# Design review: a minibinder for a bacterial ABM domain-containing protein

Target, an ABM domain-containing protein: MLAVVATIKVKPGMDKEFEAVARELVAKVNANEPGCALYALHHGEAAGTYVFLERYVDQAAAEAHRAADHFKTLGRKMGEYMDGRPELLRLREVE

Starting binder: NNLSPSERAEKLERTRKNAEVIEFFAEETGDEDVKELARLFKKYVNGEEMTEEERKRLKELAKDFSDFKVFREVLEELQ

Predicted starting complex, target first:
Amino acid sequence: MLAVVATIKVKPGMDKEFEAVARELVAKVNANEPGCALYALHHGEAAGTYVFLERYVDQAAAEAHRAADHFKTLGRKMGEYMDGRPELLRLREVE
Amino acid sequence: NNLSPSERAEKLERTRKNAEVIEFFAEETGDEDVKELARLFKKYVNGEEMTEEERKRLKELAKDFSDFKVFREVLEELQ
Repeated sequence: MLAVVATIKVKPGMDKEFEAVARELVAKVNANEPGCALYALHHGEAAGTYVFLERYVDQAAAEAHRAADHFKTLGRKMGEYMDGRPELLRLREVE
Repeated sequence: NNLSPSERAEKLERTRKNAEVIEFFAEETGDEDVKELARLFKKYVNGEEMTEEERKRLKELAKDFSDFKVFREVLEELQ
């Protein structure tokens, strides 16, 4: 499997707005992406920091996530609340 | 725009961060128009000289990103 760890800092005061859009994205991914084995939002250790934990069955599933209309639409909405570029780790599962 | 030097620097930094977020989504989705938007927007914010074609292109691309407050402001200024 493939994994992504996405760390996001949110603009001060925008946590509730970010979380609402992010929950909608999580729901859409879990409902519409059969190749996504894990997609969940977490609080980071620092205030205003959030972490998506993601797992995909293969590269095609990871690409399908990035191409999905719900990711494009809701990602844009989340982007207004982000305080800078997200940090990504892209990982391959050890067999 | 009668912002103090420190207020102008702060606004510029927020705007650069917004451009980086937009570039991130361009890279994730593979959208070359969004990459161009980020590049042209940076020229605009930095006060770099822009051709009429570049200003027109920035306005066209910014319409698709009116979800961001900064681009709604850009569209108003470029009218």

All structures and outcomes here were computed, and none has been tested by experiment.

## Helix 1 and the loop around position 67

The first mutant was E20L/E28Q. Binder E20 only grazed target R85, while E28 lay against target R66 and F71 and formed a salt bridge with R90. With both mutations in the sequence, predicted affinity was essentially unchanged. Q28 kept the packing and lost the salt bridge, and L20 remained peripheral. The bridge may have been dispensable, but the starting design stayed as the incumbent.

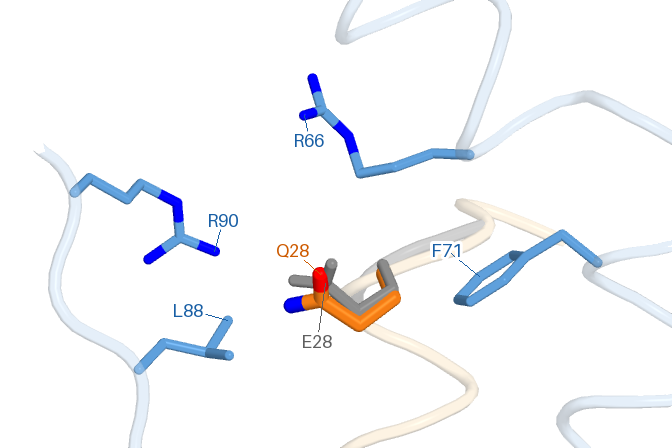
E28Q beside target R66, F71, L88 and R90, with the old side chain in gray, the new one in orange and target residues in blue. Each close-up shows one of several predicted models, with close polar atoms joined by dashes; the discussion ignores those that don't recur across predictions.

D67L replaced a binder loop aspartate that brushed target R76 and E80. It was expected to leave affinity intact. Leucine made only a faint contact with E80, apparently too little for a hydrophobic side chain to pay off, and was not kept.

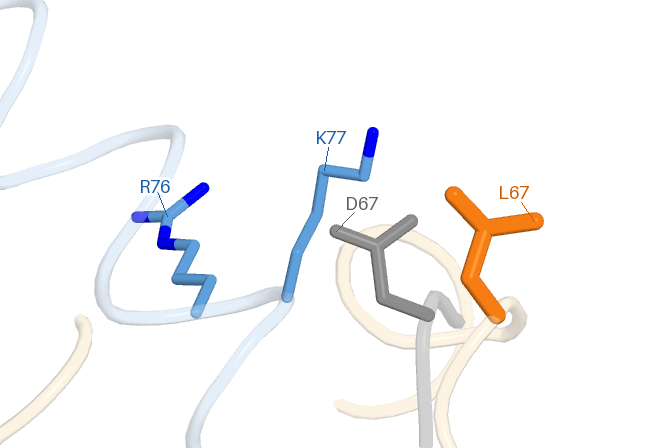
D67L near target R76 and K77.

F25Y/F68A changed two binder aromatics: F25 rested on target F71, G75 and M82, and F68 on E80. Given this pair, the binder was predicted to bind no differently. Y25 kept the packing and added a hydrogen bond to the G75 backbone. A68 still touched E80 and hydrogen-bonded to it through its own backbone, and binder D31 gained a salt bridge with target R76. These bonds may have offset the lost ring. Neither mutation was retained.

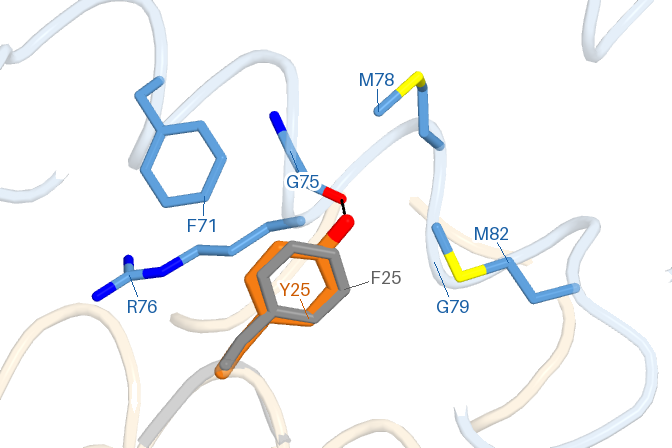
F25Y among target F71, G75, R76, M78, G79 and M82.

E20W put tryptophan where the binder's glutamate had skimmed target R85. Modelled binding was far poorer, and the mutation was dropped. W20 could not be placed with confidence, so its contacts offered no explanation. Since leucine had been tolerated in a double mutant, bulk seemed a likelier problem than lost charge.

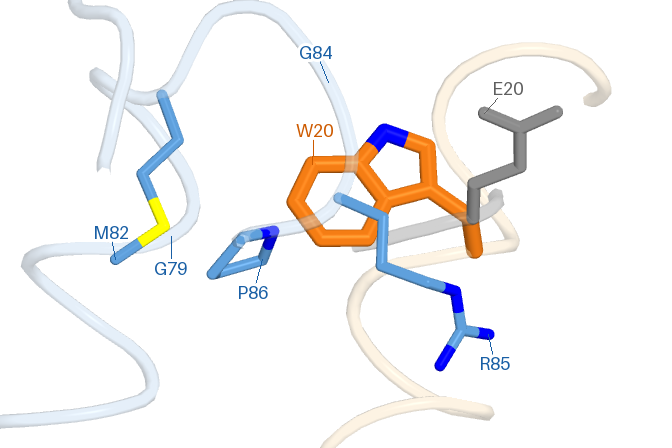
E20W near target G79, M82, G84, R85 and P86.

## The loops facing target K72 and R76

D31E lengthened a binder loop residue that had no stable contact with the target. Next to the incumbent, this mutant was predicted to bind better. E31 lay against target K72 and formed a salt bridge with R76, probably because the extra methylene brought its carboxylate within reach of this basic patch. D31E became the incumbent.

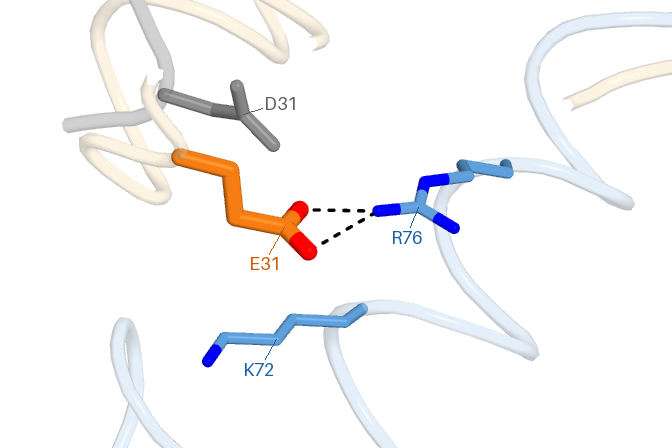
D31E with target K72 and R76.

D67E applied the same extension to binder D67, which now just reached target E80. Once it was in place, computed affinity stayed about level. E67 only skimmed target R76 and E80, although binder F68 gained packing on E80. The added length apparently found no firm partner, and the incumbent stood.

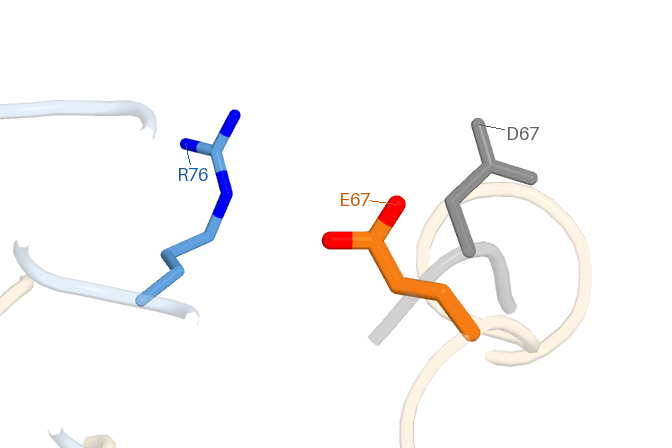
D67E near target R76.

E23Y/E31W replaced binder E23, which grazed target R85, and E31, with its contacts to K72 and R76. The pair was expected to lower affinity sharply. Y23 stayed marginal, while W31 gave up the salt bridge, settled against target A67, D69 and K72, and hydrogen-bonded to the A67 backbone. New contacts appeared elsewhere, including a salt bridge from binder E20 to target R85, but binder E28 and T29 both left target F71, and E28 also left R66. The indole may have displaced this end of helix 1, though its effect was not separated from that of Y23. Both were discarded.

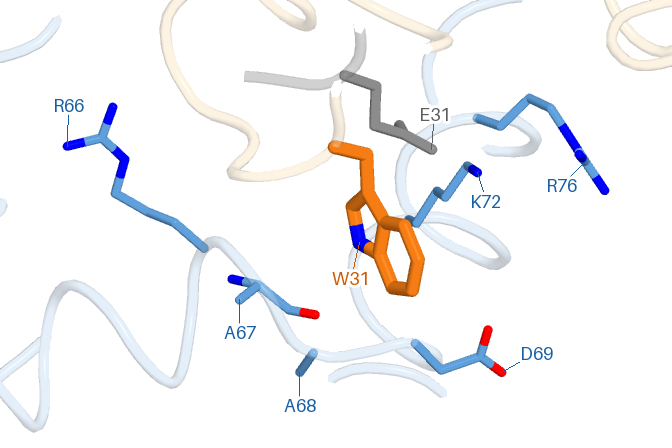
E31W with target R66, A67, A68, D69, K72 and R76.

## The middle of helix 1 and its surroundings

F25L/D64E shrank the binder side chain resting on target F71, G75 and M82, and extended a helix 3 aspartate that had no steady contact in the incumbent. With these mutations, the binder was predicted to bind better. L25 only lightly touched target G75, R76 and G79, and E64 made no lasting contact. Binder F68 moved from target K77 onto G79 and E80, and binder E28 lost its packing on R66. A smaller residue at 25 may have let the binder reseat, but the contacts did not clearly explain the gain or assign it to either mutation. Both were carried forward.

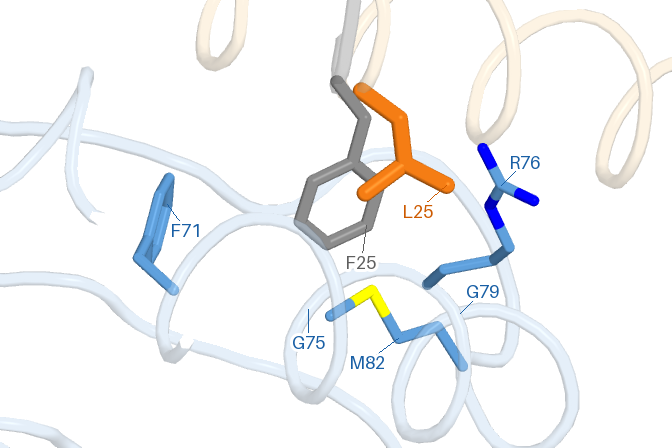
F25L among target F71, G75, R76, G79 and M82.

E28S/E31Y removed two binder carboxylates. E28 had touched target F71 and paired with R90, and E31 had touched K72 and paired with R76. Predicted binding was much poorer. S28 and Y31 still reached F71 and K72 respectively, but both salt bridges disappeared and binder T29 came off F71. New contacts with target K72 and R76 evidently did not compensate. This was the second rejected mutant with an aromatic at 31, suggesting that a ring suited the site poorly, though neither isolated it.

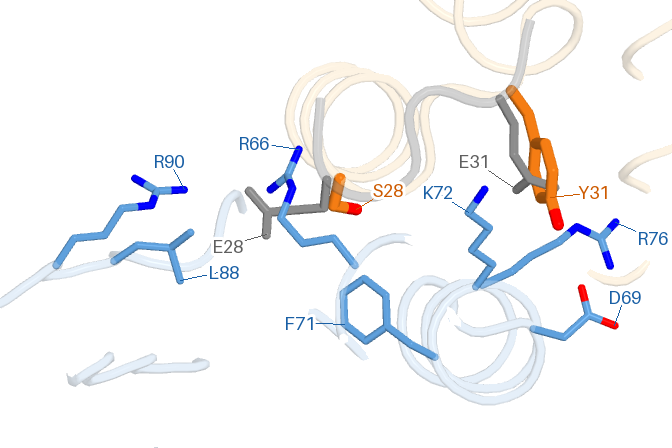
E28S and E31Y with target R66, D69, F71, K72, R76, L88 and R90.

N18W/D33Y altered binder N18, which hydrogen-bonded to target K11, and D33, which brushed R76. Against the incumbent, the mutant was modelled as a far weaker binder and was set aside. W18 traded the hydrogen bond for packing on target K11, G79 and E80, and Y33 stayed marginal. The salt bridge from binder E31 to R76 and the backbone hydrogen bond from binder K69 to E80 both vanished, so the added bulk may have disturbed the fit.

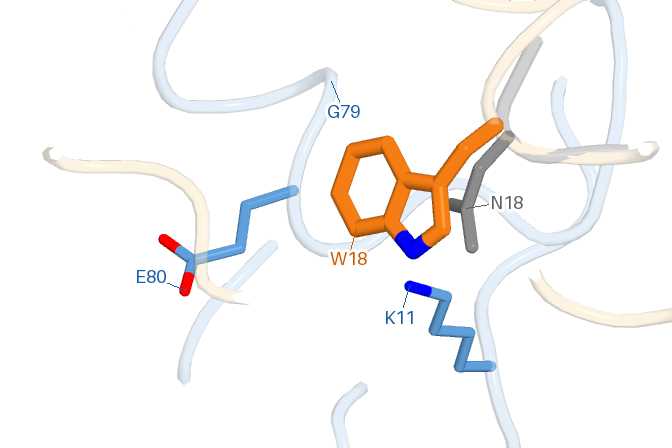
N18W with target K11, G79 and E80.

## The edges of the interface

M50L changed a binder loop residue with no steady target contact. With it, predicted affinity was about the same. L50 also stayed clear of the target, which probably explained the indifference, although binder E31 lost its salt bridge with target R76. It was not adopted.

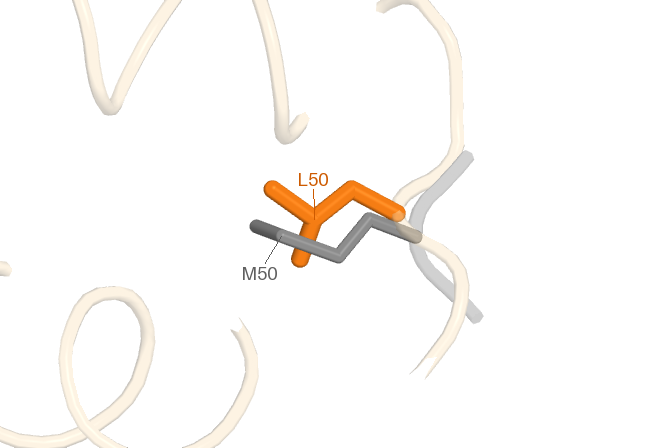
M50L, with no target residue close enough to be drawn.

K17V/E27D modified two charged residues in helix 1. Binder K17 lay against target D83 and G84 and formed a salt bridge with D83, while E27 paired with R85. The mutations were expected to lower affinity and were rejected. D27 kept its bridge and binder L25 gained packing on target G75, but V17 retained only packing on D83. The lost lysine was the likelier cause, since valine had neither its reach nor its charge.

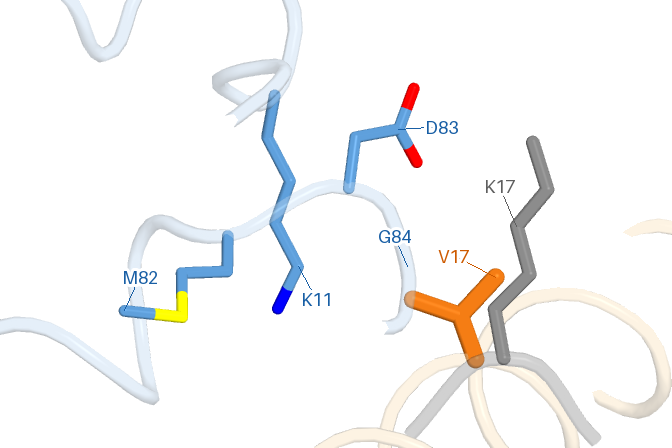
K17V near target K11, M82, D83 and G84.

D67N/F68N replaced binder D67, in faint contact with target E80, and F68, which covered G79 and E80. Given two asparagines, the binder was predicted to bind worse. N67 made no steady contact, N68 hydrogen-bonded to the backbone of target R76, and binder N18 lost its bond to target K11. A small polar group may have covered the surface at G79 poorly, though alanine at 68 had been tolerated in an earlier pair. The incumbent remained.

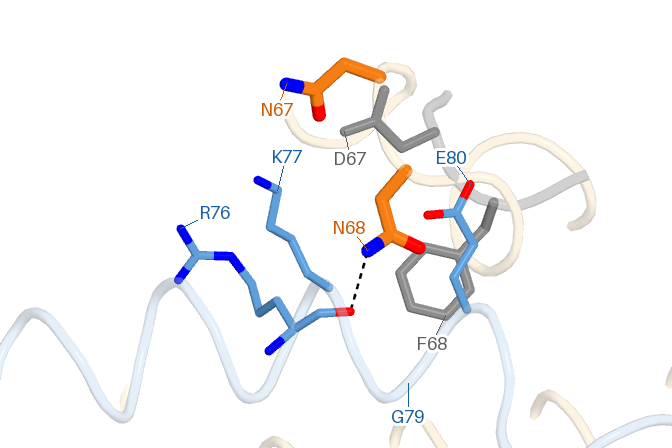
F68N and D67N with target R76, K77, G79 and E80.

E36Q neutralized a binder helix 2 residue that had no stable target contact. Computed binding was comparable, and the mutation was not kept. Q36 likewise stayed off the target. The bridge from binder E31 to target R76 again disappeared without evident cost, suggesting that it was not essential.

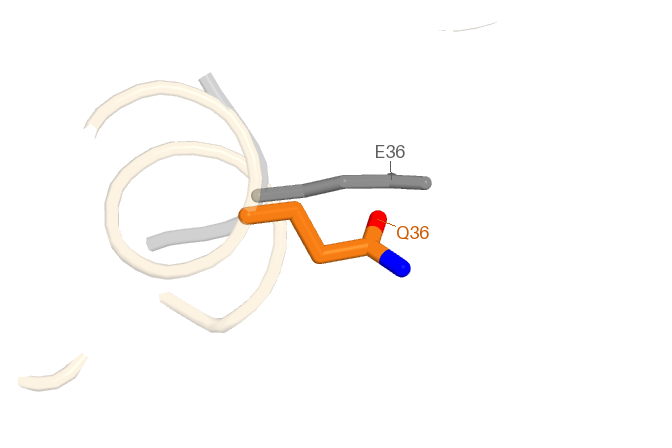
E36Q, with no target residue close enough to be drawn.

## The target helix from F71 to E80

T15E/D67E combined a change at binder T15, which had no steady contact, with another extension of D67, which grazed target E80. Compared with the incumbent, the mutant was predicted to bind better. E15 stayed off the target, but E67 now packed against target R76, while binder L25 settled on G75 and binder K69 on E80. The bonds from binder N18 to target K11 and from E31 to R76 were lost. D67E alone had been neutral in an earlier background, so the gain could have depended on T15E or on the intervening F25L/D64E. This mutant became the incumbent.

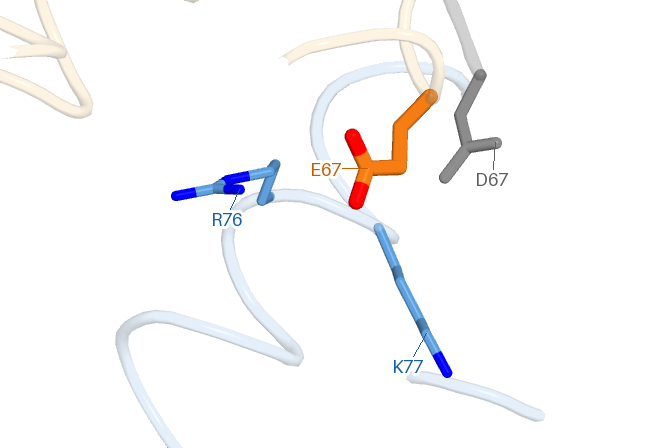
D67E with target R76 and K77.

E23D/T29H shortened binder E23, at the fringe of target R85, and enlarged T29, which sat on F71 and K72. With both present, predicted affinity was lower. D23 gained a salt bridge with R85, and H29 added a contact with target G75. However, binder L25 shifted from G75 to R76, and binder E67 and K69 lost their packing on R76 and E80. The imidazole may have crowded the target helix, and the pair was dropped.

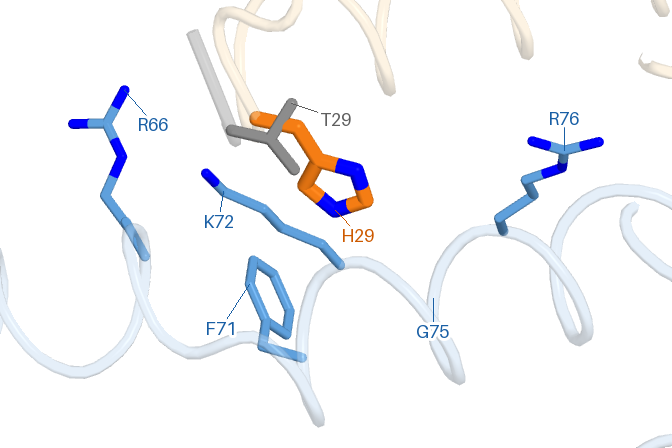
T29H with target R66, F71, K72, G75 and R76.

E67R reversed the charge of the binder residue lying against target R76. It was expected to reduce affinity. R67 only brushed target K77 and E80, and binder K69 lost both its packing and its backbone hydrogen bond with E80. Salt bridges from binder E31 and D33 to R76, and a restored bond from N18 to target K11, did not make up for this. Repulsion from R76 and K77 plausibly shifted the loop, and E67 stayed.

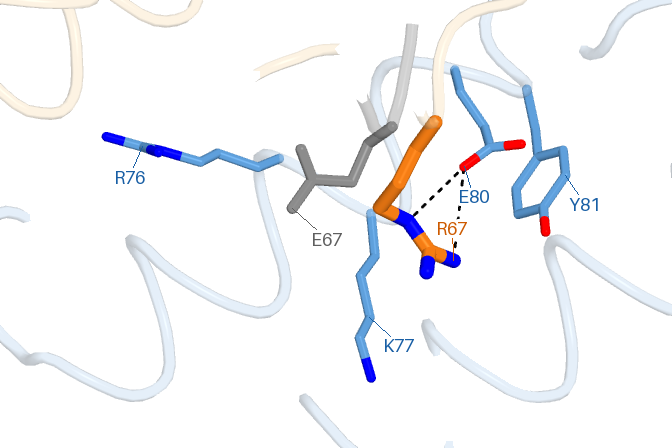
E67R with target R76, K77, E80 and Y81.

E67D/K69N shortened binder E67, which rested on target R76, and K69, which held E80 through packing and a backbone hydrogen bond. The binder was predicted to bind worse with these changes. D67 formed a salt bridge with R76 and touched K77, N69 hydrogen-bonded to and packed on E80, and the bonds made by binder N18 and E31 returned. Yet binder F68 slid from target G79 and E80 onto R76, perhaps costing more than the polar contacts supplied. Neither mutation was kept.

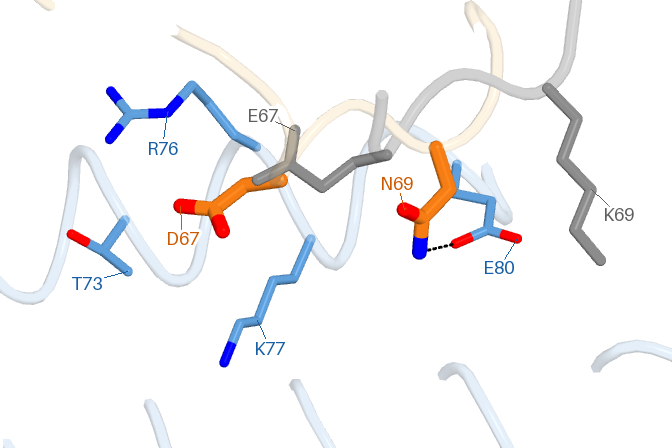
E67D and K69N with target T73, R76, K77 and E80.

## What the target wants from a binder

The best design carried T15E/F25L/D31E/D64E/D67E. It was predicted to bind far better than the starting binder, and its interface was modelled with confidence.

Final binder: NNLSPSERAEKLERERKNAEVIEFLAEETGEEDVKELARLFKKYVNGEEMTEEERKRLKELAKEFSEFKVFREVLEELQ

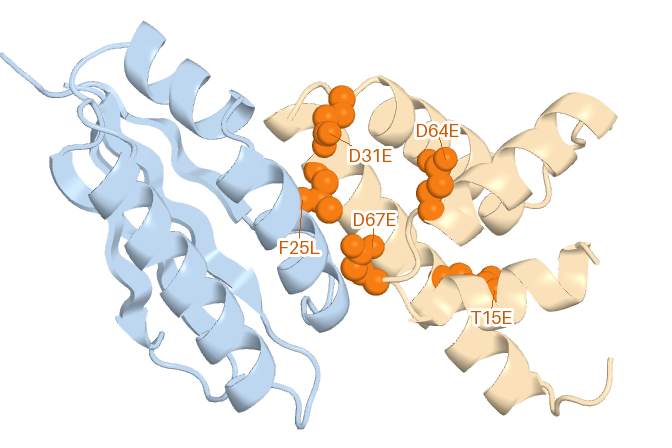
The whole final complex, with the target in pale blue, the binder in pale orange and side chains that differ from the start as orange spheres.

The predictions favored a hydrophobic face on binder helix 1, with V21 on target G79, M82 and G84, F24 on R85, P86 and L88, and L25 on G75. Positions 21 and 24 were never varied, so their importance rested on contacts alone. Charged residues flanked this face: binder K17 paired with target D83, E27 with R85, and E28 with R90, although glutamine at 28 appeared tolerable. A compact T29 sat on target F71 and K72, and glutamate at 31 reached K72, giving the only gain traced to a single mutation.

Further along the binder, the predictions favored F65 and a glutamate at 67 against target R76, F68 over G79 and E80, and K69 on E80. E15 and E64 came with improved mutants but had no steady target contact or separately demonstrated benefit.

The predictions argued against tryptophan at binder position 20 and arginine at 67. With less certainty, because the mutations came in pairs, they also disfavored aromatics at 18 and 31, histidine at 29, valine at 17, and asparagine at 68 or 69. Extra salt bridges were a poor guide, since several mutants gained them while losing packing on the target helix and were predicted to bind less well.